The binder, an antibody Fv, covered a stretch of β-strands and adjoining loops on a peptidase YpeB-like protein from Micromonosporaceae, a surface mixing charged and nonpolar side chains. All structures and binding outcomes here were computed, and none was measured experimentally.

Target sequence: MTDAELIAIARARAAELGRTSLSDAEVEVLGPEAEVLLRDPRYARGGGLLVIIETATGTVLRVIPQL

Starting design: VH: EVQLVESGGGLVQPGGSLRLSCAASGFTLSRFIMNWVRQAPGKGLEWVGEILSKSDGGTTHYAESVKGRFTISRDDSKNSLYLQMNSLKTEDTAVYYCAREPTFVFRPERGNRYEMPWGQGTTVTVSS VL: DIVMTQTPLSLSVTPGQPASISCKSSQSLVNDYGNTHLNWVLQKPGQSPQRLIYEVSNRDSGVPDRFSGSGSGTDFTLKISRVEAEDVGVYYCMQSFEELTFGQGTKLEIK

Backbone model:
């Protein structure tokens, strides 16, 4: 699964939660899981979402707010 | 294991220069805001400066007391943070710490990427 | 600069008794998303600083539940329900709303 596919999954979940201003994305693949950090580029601090995705299936395992 | 290790402290005369290093392991340093914080003997913690994440352009900001004399930089290939200190004064005498400005969510099963680690500190003494 | 003001600057506490530290900020620490960027940091004797509490009330990993944080906007409190010998050190409130600033520190001692 590509970084672009992982980001698309994370953005879709963020949109379901009403978070559409998180236009920056950072991806880290950690074995069977990927961490996609979505951020608002207007802010250096806080306000992001960390979306944990199972790389084999594209299933969102967890959504963790960045405080 | 997340670690920060400062080095490069020492004794230097007023007007001299010194370069501190902060080696990071267990995380990608350029993904975080990194801070230099100092503590003069017997005093509290004082912020020195920051460097923003690479995705935020790596912009630096400094306390007024050091602006124009200190420069923060990072070398992504070495996963290391630096503090170049020029025109040192006796009031710059302190223990210097590097610290990762955190994400606030803790995941112990993932090596706790969201904690705020501090280094052990390196001592700078500016004296005649 | 956001000024952080701690009271008291020192505490001497009998073991098993509670302790309370106050911190006031010169402006609100609440961002546009409703997060309050107030932290508590402990420096034990001979050690580097370590964060105890983030986002007003959340304990870092390994921090005992006798530590609790509360407050809102500009007024914050750290409480230790029953002080133990290992709690000795200097406690700082720290804002991370913008460039970091620290309170003056509160030295906690056992009497």
């Amino acid at each position: 699964m590509t970084d672009a596919e992982l980001i698309a999954i994370a953005r879709a979940r963020a949109a379901e939660l009403g978070r559409t201003s998180l236009s920056d994305a950072e991806v880290e693949v950690l074995g069977p899981e990927a961490e996609v950090l979505l951020r608002d580029p207007r802010y250096a601090r806080g306000g992001g979402l960390l979306v944990i995705i199972e790389t084999a299936t594209g299933t969102v395992l967890r959504v963790i707010p960045q405080l | 294991e997340v670690q920060l290790v400062e080095s490069g402290g020492g004794l230097v005369q007023p007007g001299g220069s010194l370069r501190l290093s902060c080696a990071a392991s267990g995380f990608t340093l350029s993904r975080f805001i990194m801070n230099w914080v100092r503590q003069a003997p017997g005093k509290g913690l004082e912020w020195v400066g920051e460097i923003l994440s690479k995705s935020d352009g790596g912009t630096t900001h400094y306390a007024e007391s050091v602006k124009g004399r200190f420069t923060i930089s990072r070398d992504d290939s070495k996963n290391s943070l630096y503090l170049q200190m020029n025109s040192l004064k006796t009031e710059d005498t302190a223990v210097y710490y590097c610290a990762r400005e955190p994400t606030f969510v803790f995941r112990p099963e993932r090596g706790n990427r969201y904690e705020m680690p501090w280094g052990q500190g390196t001592t700078v003494t500016v004296s005649s | 600069d956001i000024v952080m003001t701690q009271t008291p600057l020192s505490l001497s506490v009998t073991p098993g008794q509670p302790a309370s530290i106050s911190c006031k900020s010169s402006q609100s620490l609440v961002n546009d998303y409703g997060n309050t960027h107030l932290n508590w940091v402990l420096q034990k004797p001979g050690q580097s600083p370590q964060r105890l509490i983030y986002e007003v009330s959340n304990r870092d990993s390994g921090v005992p539940d006798r530590f609790s944080g509360s407050g809102s906007g500009t007024d914050f409190t750290l409480k230790i329900s029953r002080v133990e010998a290992e709690d000795v050190g200097v406690y700082y409130c720290m804002q991370s709303f913008e460039e970091l600033t620290f309170g003056q520190g509160t030295k906690l001692e056992i009497k």

Binder residues are marked HC (heavy chain) or LC (light chain), and unmarked residues belong to the target. Numbering runs sequentially along each chain.

## Round 1

HC Pro108→Arg, in CDR-H3, was predicted to be favorable for binding. Proline had made no lasting contact, whereas arginine lay against target Glu28 and Leu30 and formed a salt bridge with the glutamate. Charge pairing plausibly helped, although the pose also shifted and other contacts changed. The replacement was carried forward.

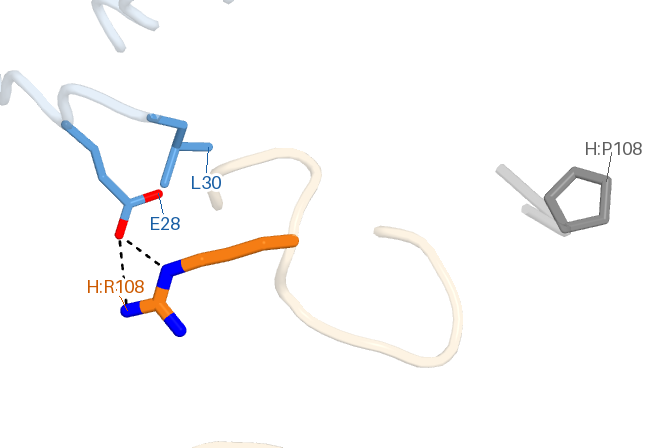
HC Pro108→Arg near Glu28 and Leu30, with the old binder overlaid on the new pose, the old side chain gray, the new one orange and target residues blue. Throughout, dashed lines are the polar contacts of just the one model drawn; a bond that most other predictions lack is treated as absent in the text.

## Round 2

LC Tyr33→Arg (CDR-L1) with LC Ser96→Glu (CDR-L3) was expected to weaken binding. The tyrosine had rested against target Arg19, Leu22, Asp40, Tyr43 and Gly47 and hydrogen-bonded to Asp40, while the serine backbone had bonded to Arg45. The variant could not be placed reliably, so its contacts were unknown. Neither replacement was kept.

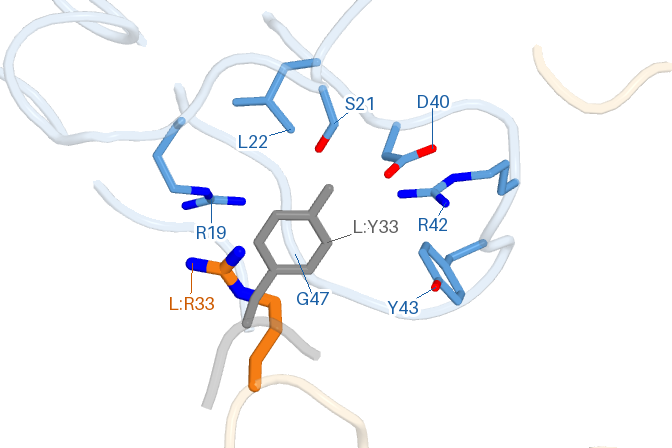
LC Tyr33→Arg near Arg19, Asp40 and Tyr43.

## Round 3

With HC Ser55→Lys (CDR-H2) and HC Phe104→Val (CDR-H3), estimated affinity was close to that of the best design so far. Serine had only grazed Arg39, while lysine formed salt bridges with Asp24 and Glu26. Valine gave up the ring's contacts with Arg39 and Ala44 through Gly46 but reached Leu49 and Leu50. Gains and losses may have canceled, and the pair was not adopted.

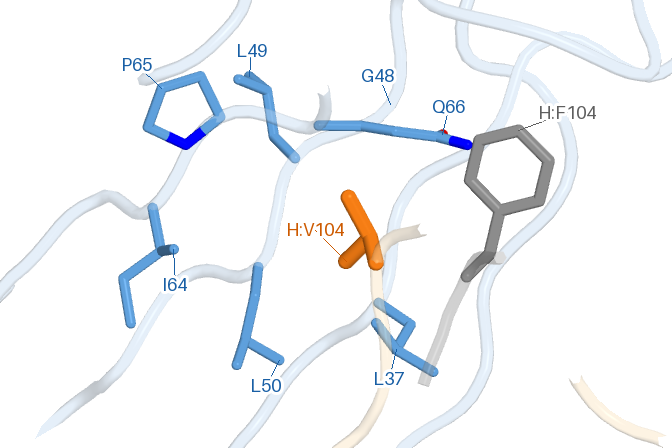
HC Phe104→Val near Leu37, Leu50 and Gln66.

## Round 4

Swapping in HC Pro102→Lys and HC Arg110→Leu, both in CDR-H3, gave a far stronger predicted binder. Lysine hydrogen-bonded to the backbone of Leu67, which proline had merely brushed. Leucine settled against Ile64, whereas arginine had lacked a stable partner. Both the polar bond and the nonpolar packing could have contributed, and the two replacements were carried forward.

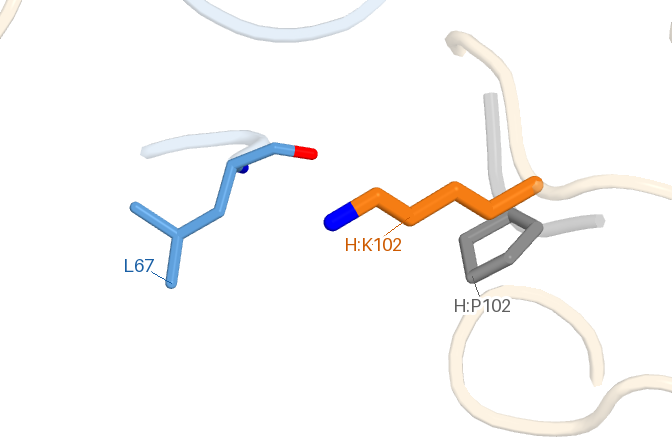
HC Pro102→Lys beside Leu67.

## Round 5

For HC Val105→Pro with HC Arg113→Tyr, both in CDR-H3, modelled binding was lower. Proline preserved the backbone hydrogen bond to Gln66 and added packing there. Tyrosine only skimmed the target's C-terminal end, where arginine had bonded to the backbones of Gln66 and Leu67. Those bonds may have mattered, but a cost from proline could not be excluded. Both were dropped.

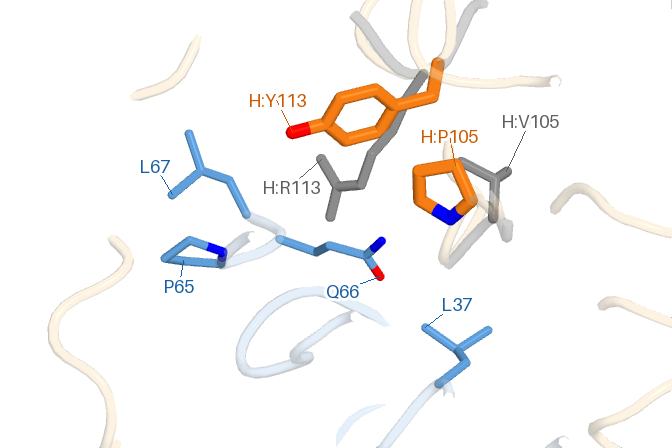
HC Arg113→Tyr and HC Val105→Pro near Pro65, Gln66 and Leu67.

## Round 6

The computed effect of HC Val105→Gly with HC Arg107→Leu, also in CDR-H3, was unfavorable. Both positions kept their backbone hydrogen bonds, but leucine lost arginine's salt bridges with Glu33 and Glu35 and its packing against Ile52. Removing a positive charge from this acidic patch was a likely cost, possibly compounded by glycine's flexibility. The pair was set aside.

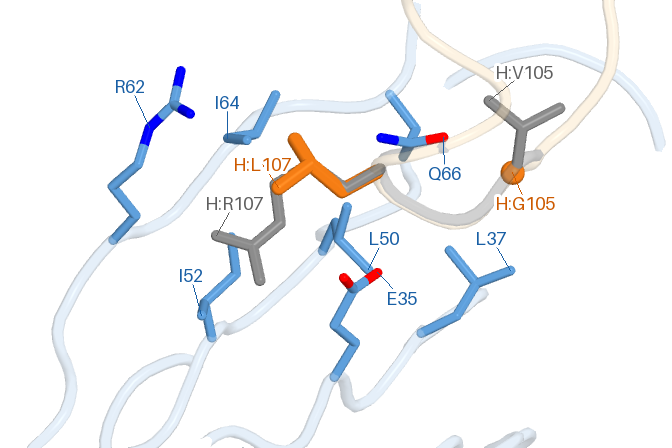
HC Arg107→Leu and HC Val105→Gly near Glu35, Ile52 and Gln66.

## Round 7

HC Ile33→Leu (CDR-H1) with HC Val105→Gly was expected to reduce binding. Leucine retained isoleucine's contact with Arg45 but not Ala44. Glycine again kept the backbone bond to Gln66, while HC Leu110 left Ile64 and HC Arg113 left Gln66. Either poorer shape matching or a looser loop could have been responsible, and neither replacement was retained.

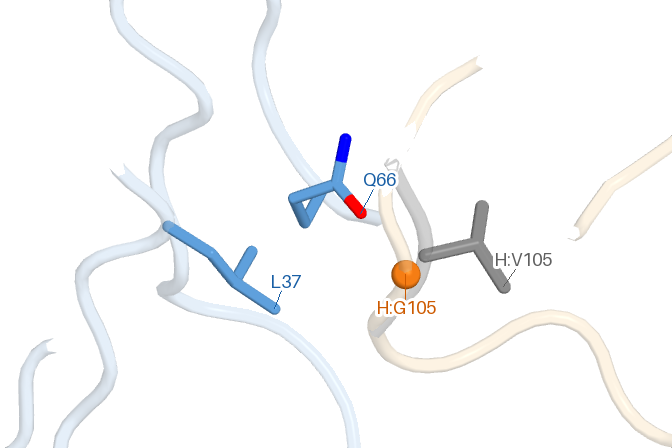
HC Val105→Gly near Leu37 and Gln66.

## Round 8

The variant with HC Leu52→Thr (CDR-H2) and HC Phe104→Tyr had an estimated affinity far below that of the best design so far. Threonine lost a marginal contact with Ala44. Tyrosine kept most of phenylalanine's packing, exchanged Arg45 for Gln66, and added hydrogen bonds to the Tyr43 and Gly46 backbones. These contacts did not explain so large a drop. The variant was discarded.

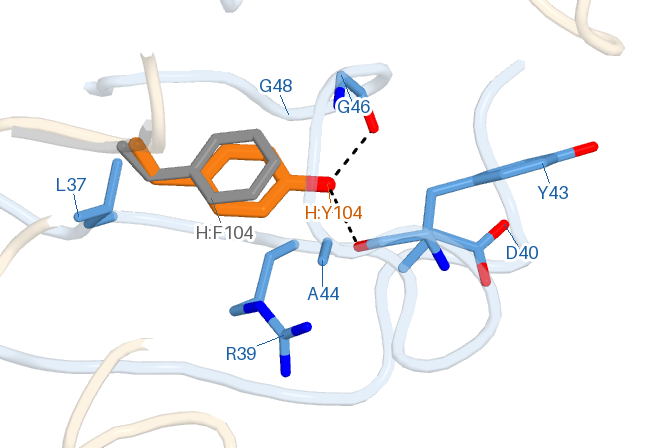
HC Phe104→Tyr near Arg39, Tyr43 and Gly46.

## Round 9

Introducing HC Asp56→Gln (CDR-H2) and HC Phe104→Ala left the Fv a stronger predicted binder. Glutamine traded a salt bridge with Arg39 for packing there and a hydrogen bond to the Ala44 backbone. Alanine covered less surface than phenylalanine, but its backbone bonded to Arg39. Elsewhere, HC Ser55 gained hydrogen bonds to Glu26 and Arg39, and HC Arg31 paired with Glu28. Reduced bulk may have let these polar contacts form, though neither replacement was tested alone. Both were carried forward.

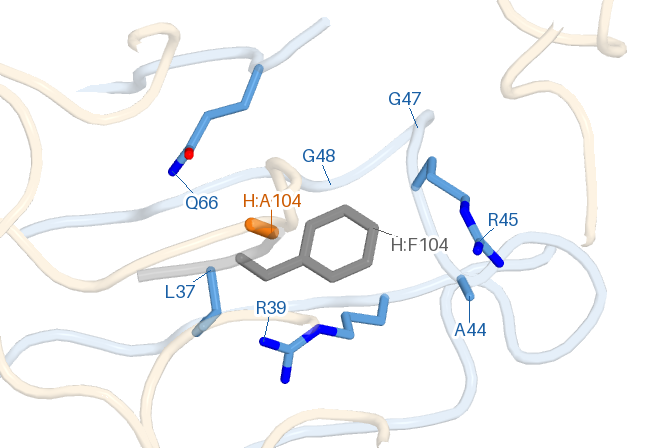
HC Phe104→Ala near Leu37 and Arg39.

## Round 10

For HC Ile33→Tyr, predicted binding was much lower. Isoleucine had touched both Ala44 and Arg45. Tyrosine hydrogen-bonded to the Ala44 backbone but lost Arg45, and HC Leu52 and HC Gln56 lost their Ala44 contacts. The ring probably crowded its neighbors at this target loop, and isoleucine stayed.

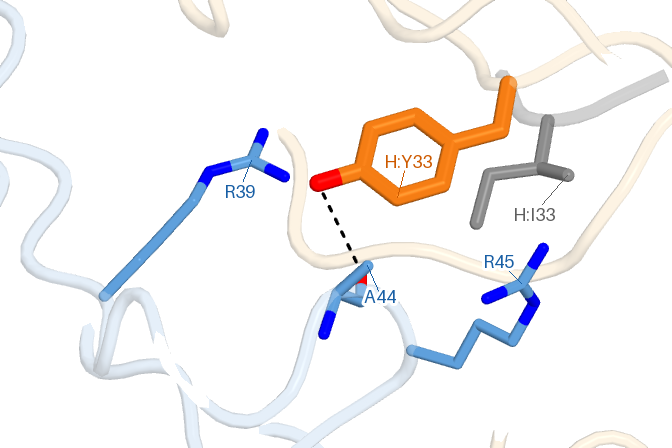
HC Ile33→Tyr near Arg39, Ala44 and Arg45.

## Round 11

HC Ser55→Tyr with HC Phe106→Lys (CDR-H3) was computed to be neutral for binding. Tyrosine replaced serine's hydrogen bonds with packing against Glu26. Lysine kept part of phenylalanine's footprint on the strands and formed salt bridges with Glu26 and Glu28, while HC Arg31 lost its own with Glu28. The exchanges apparently balanced, and the pair was not adopted.

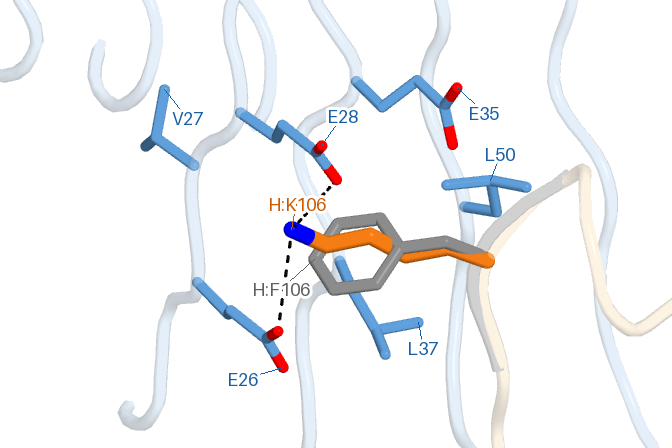
HC Phe106→Lys near Glu26, Glu28 and Glu35.

## Round 12

HC Leu110→Gly was expected to weaken binding greatly. Leucine had nestled against Leu50 and Ile64, whereas glycine made no persistent contact. This suggested that covering the nonpolar patch mattered, although added loop flexibility may also have hurt. Leucine was retained.

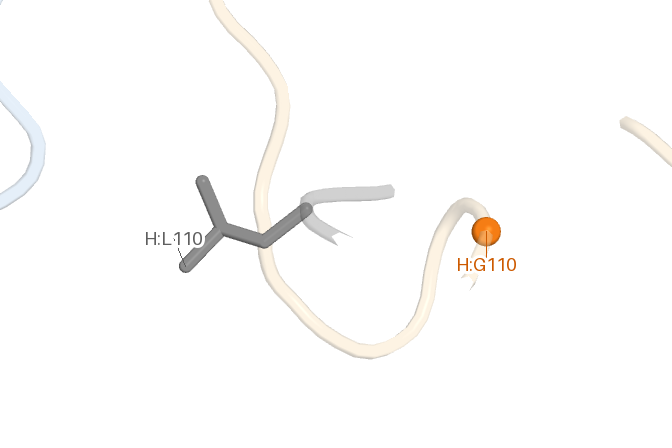
HC Leu110→Gly, with the old binder overlaid on the new pose.

## Round 13

With HC Ala104→Phe and LC His37→Tyr (CDR-L1), estimated affinity was lower than that of the best design so far. Phenylalanine regained broad packing but lost the backbone bond to Arg39, and HC Tyr114 released Leu67. The new tyrosine kept histidine's contact with Arg45 and added Gly46. The result fitted a preference for a small residue at HC 104 without isolating it. Neither replacement was kept.

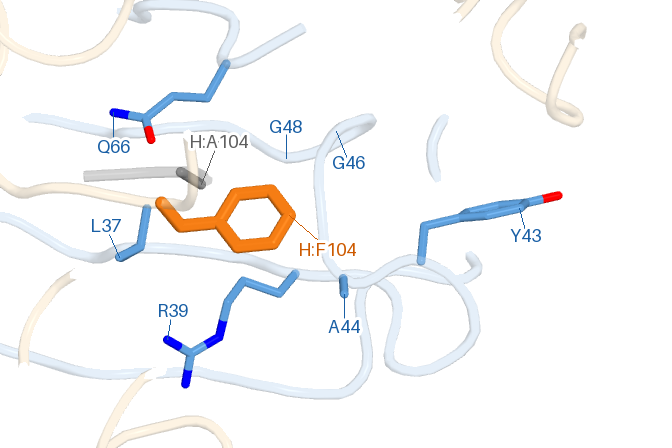
HC Ala104→Phe near Leu37, Arg39 and Ala44.

## Round 14

Swapping in LC Tyr33→Thr produced a weaker predicted binder. Threonine scarcely reached Arg19, forfeiting the ring's packing across the target loops and its hydrogen bond to Asp40. It was probably too short to span this site, and tyrosine remained.

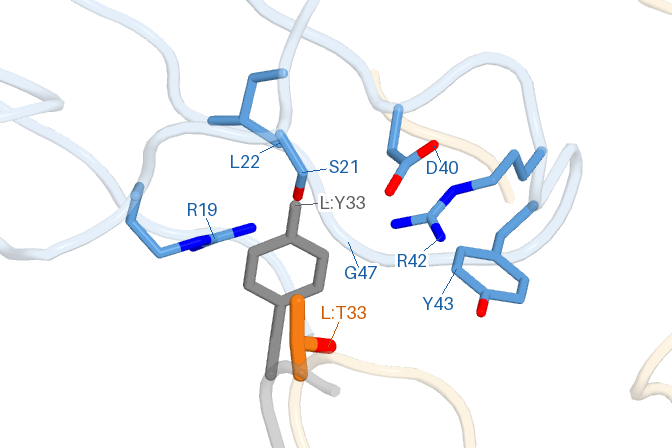
LC Tyr33→Thr near Arg19, Leu22, Asp40 and Tyr43.

## Round 15

For LC Glu55→Leu, in CDR-L2, modelled binding held about steady. Both side chains lay against Leu67, suggesting that this contact did not require a charge. The replacement was not adopted.

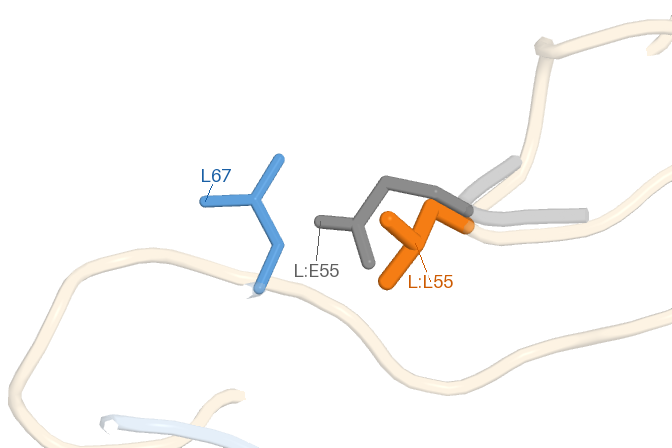
LC Glu55→Leu beside Leu67.

## Final design and target preferences

The best design overall came from round 9 and was predicted to bind far better than the start. It carried HC Asp56→Gln, HC Pro102→Lys, HC Phe104→Ala, HC Pro108→Arg and HC Arg110→Leu, and its interface was modelled with confidence.

Final design: VH: EVQLVESGGGLVQPGGSLRLSCAASGFTLSRFIMNWVRQAPGKGLEWVGEILSKSQGGTTHYAESVKGRFTISRDDSKNSLYLQMNSLKTEDTAVYYCAREKTAVFRRELGNRYEMPWGQGTTVTVSS VL: DIVMTQTPLSLSVTPGQPASISCKSSQSLVNDYGNTHLNWVLQKPGQSPQRLIYEVSNRDSGVPDRFSGSGSGTDFTLKISRVEAEDVGVYYCMQSFEELTFGQGTKLEIK

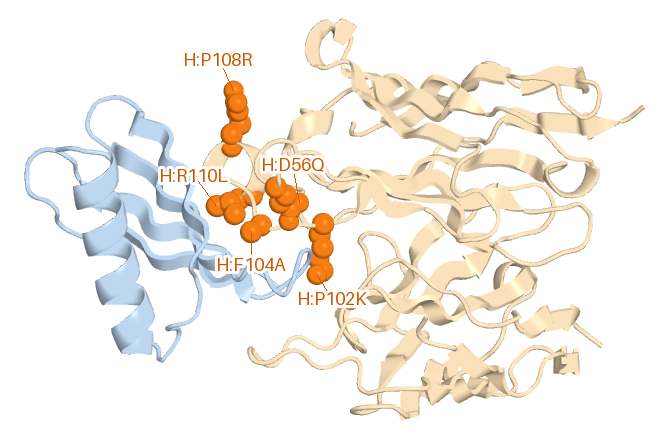
The final complex, with the target pale blue, the binder pale orange and side chains differing from the start as orange spheres.

On the target's strands, the predictions favored a nonpolar side chain at HC 110 over Leu50 and Ile64, and probably a positive one at HC 107 facing Glu33 and Glu35. Arginine was favored over proline at HC 108, although its direct contacts did not persist in the final complex. On the loops, they favored tyrosine at LC 33 and a compact, branched isoleucine at HC 33, beside an Arg45 held by HC Glu50 and HC Glu101. Paired replacements gave less certain support to a small residue at HC 104, valine at HC 105, and hydrogen-bond donors at HC 56 and HC 102 reaching the target backbone.

The predictions argued against glycine at HC 110, a bulky ring at HC 33, shortening LC Tyr33 and, more tentatively, an aromatic residue at HC 104.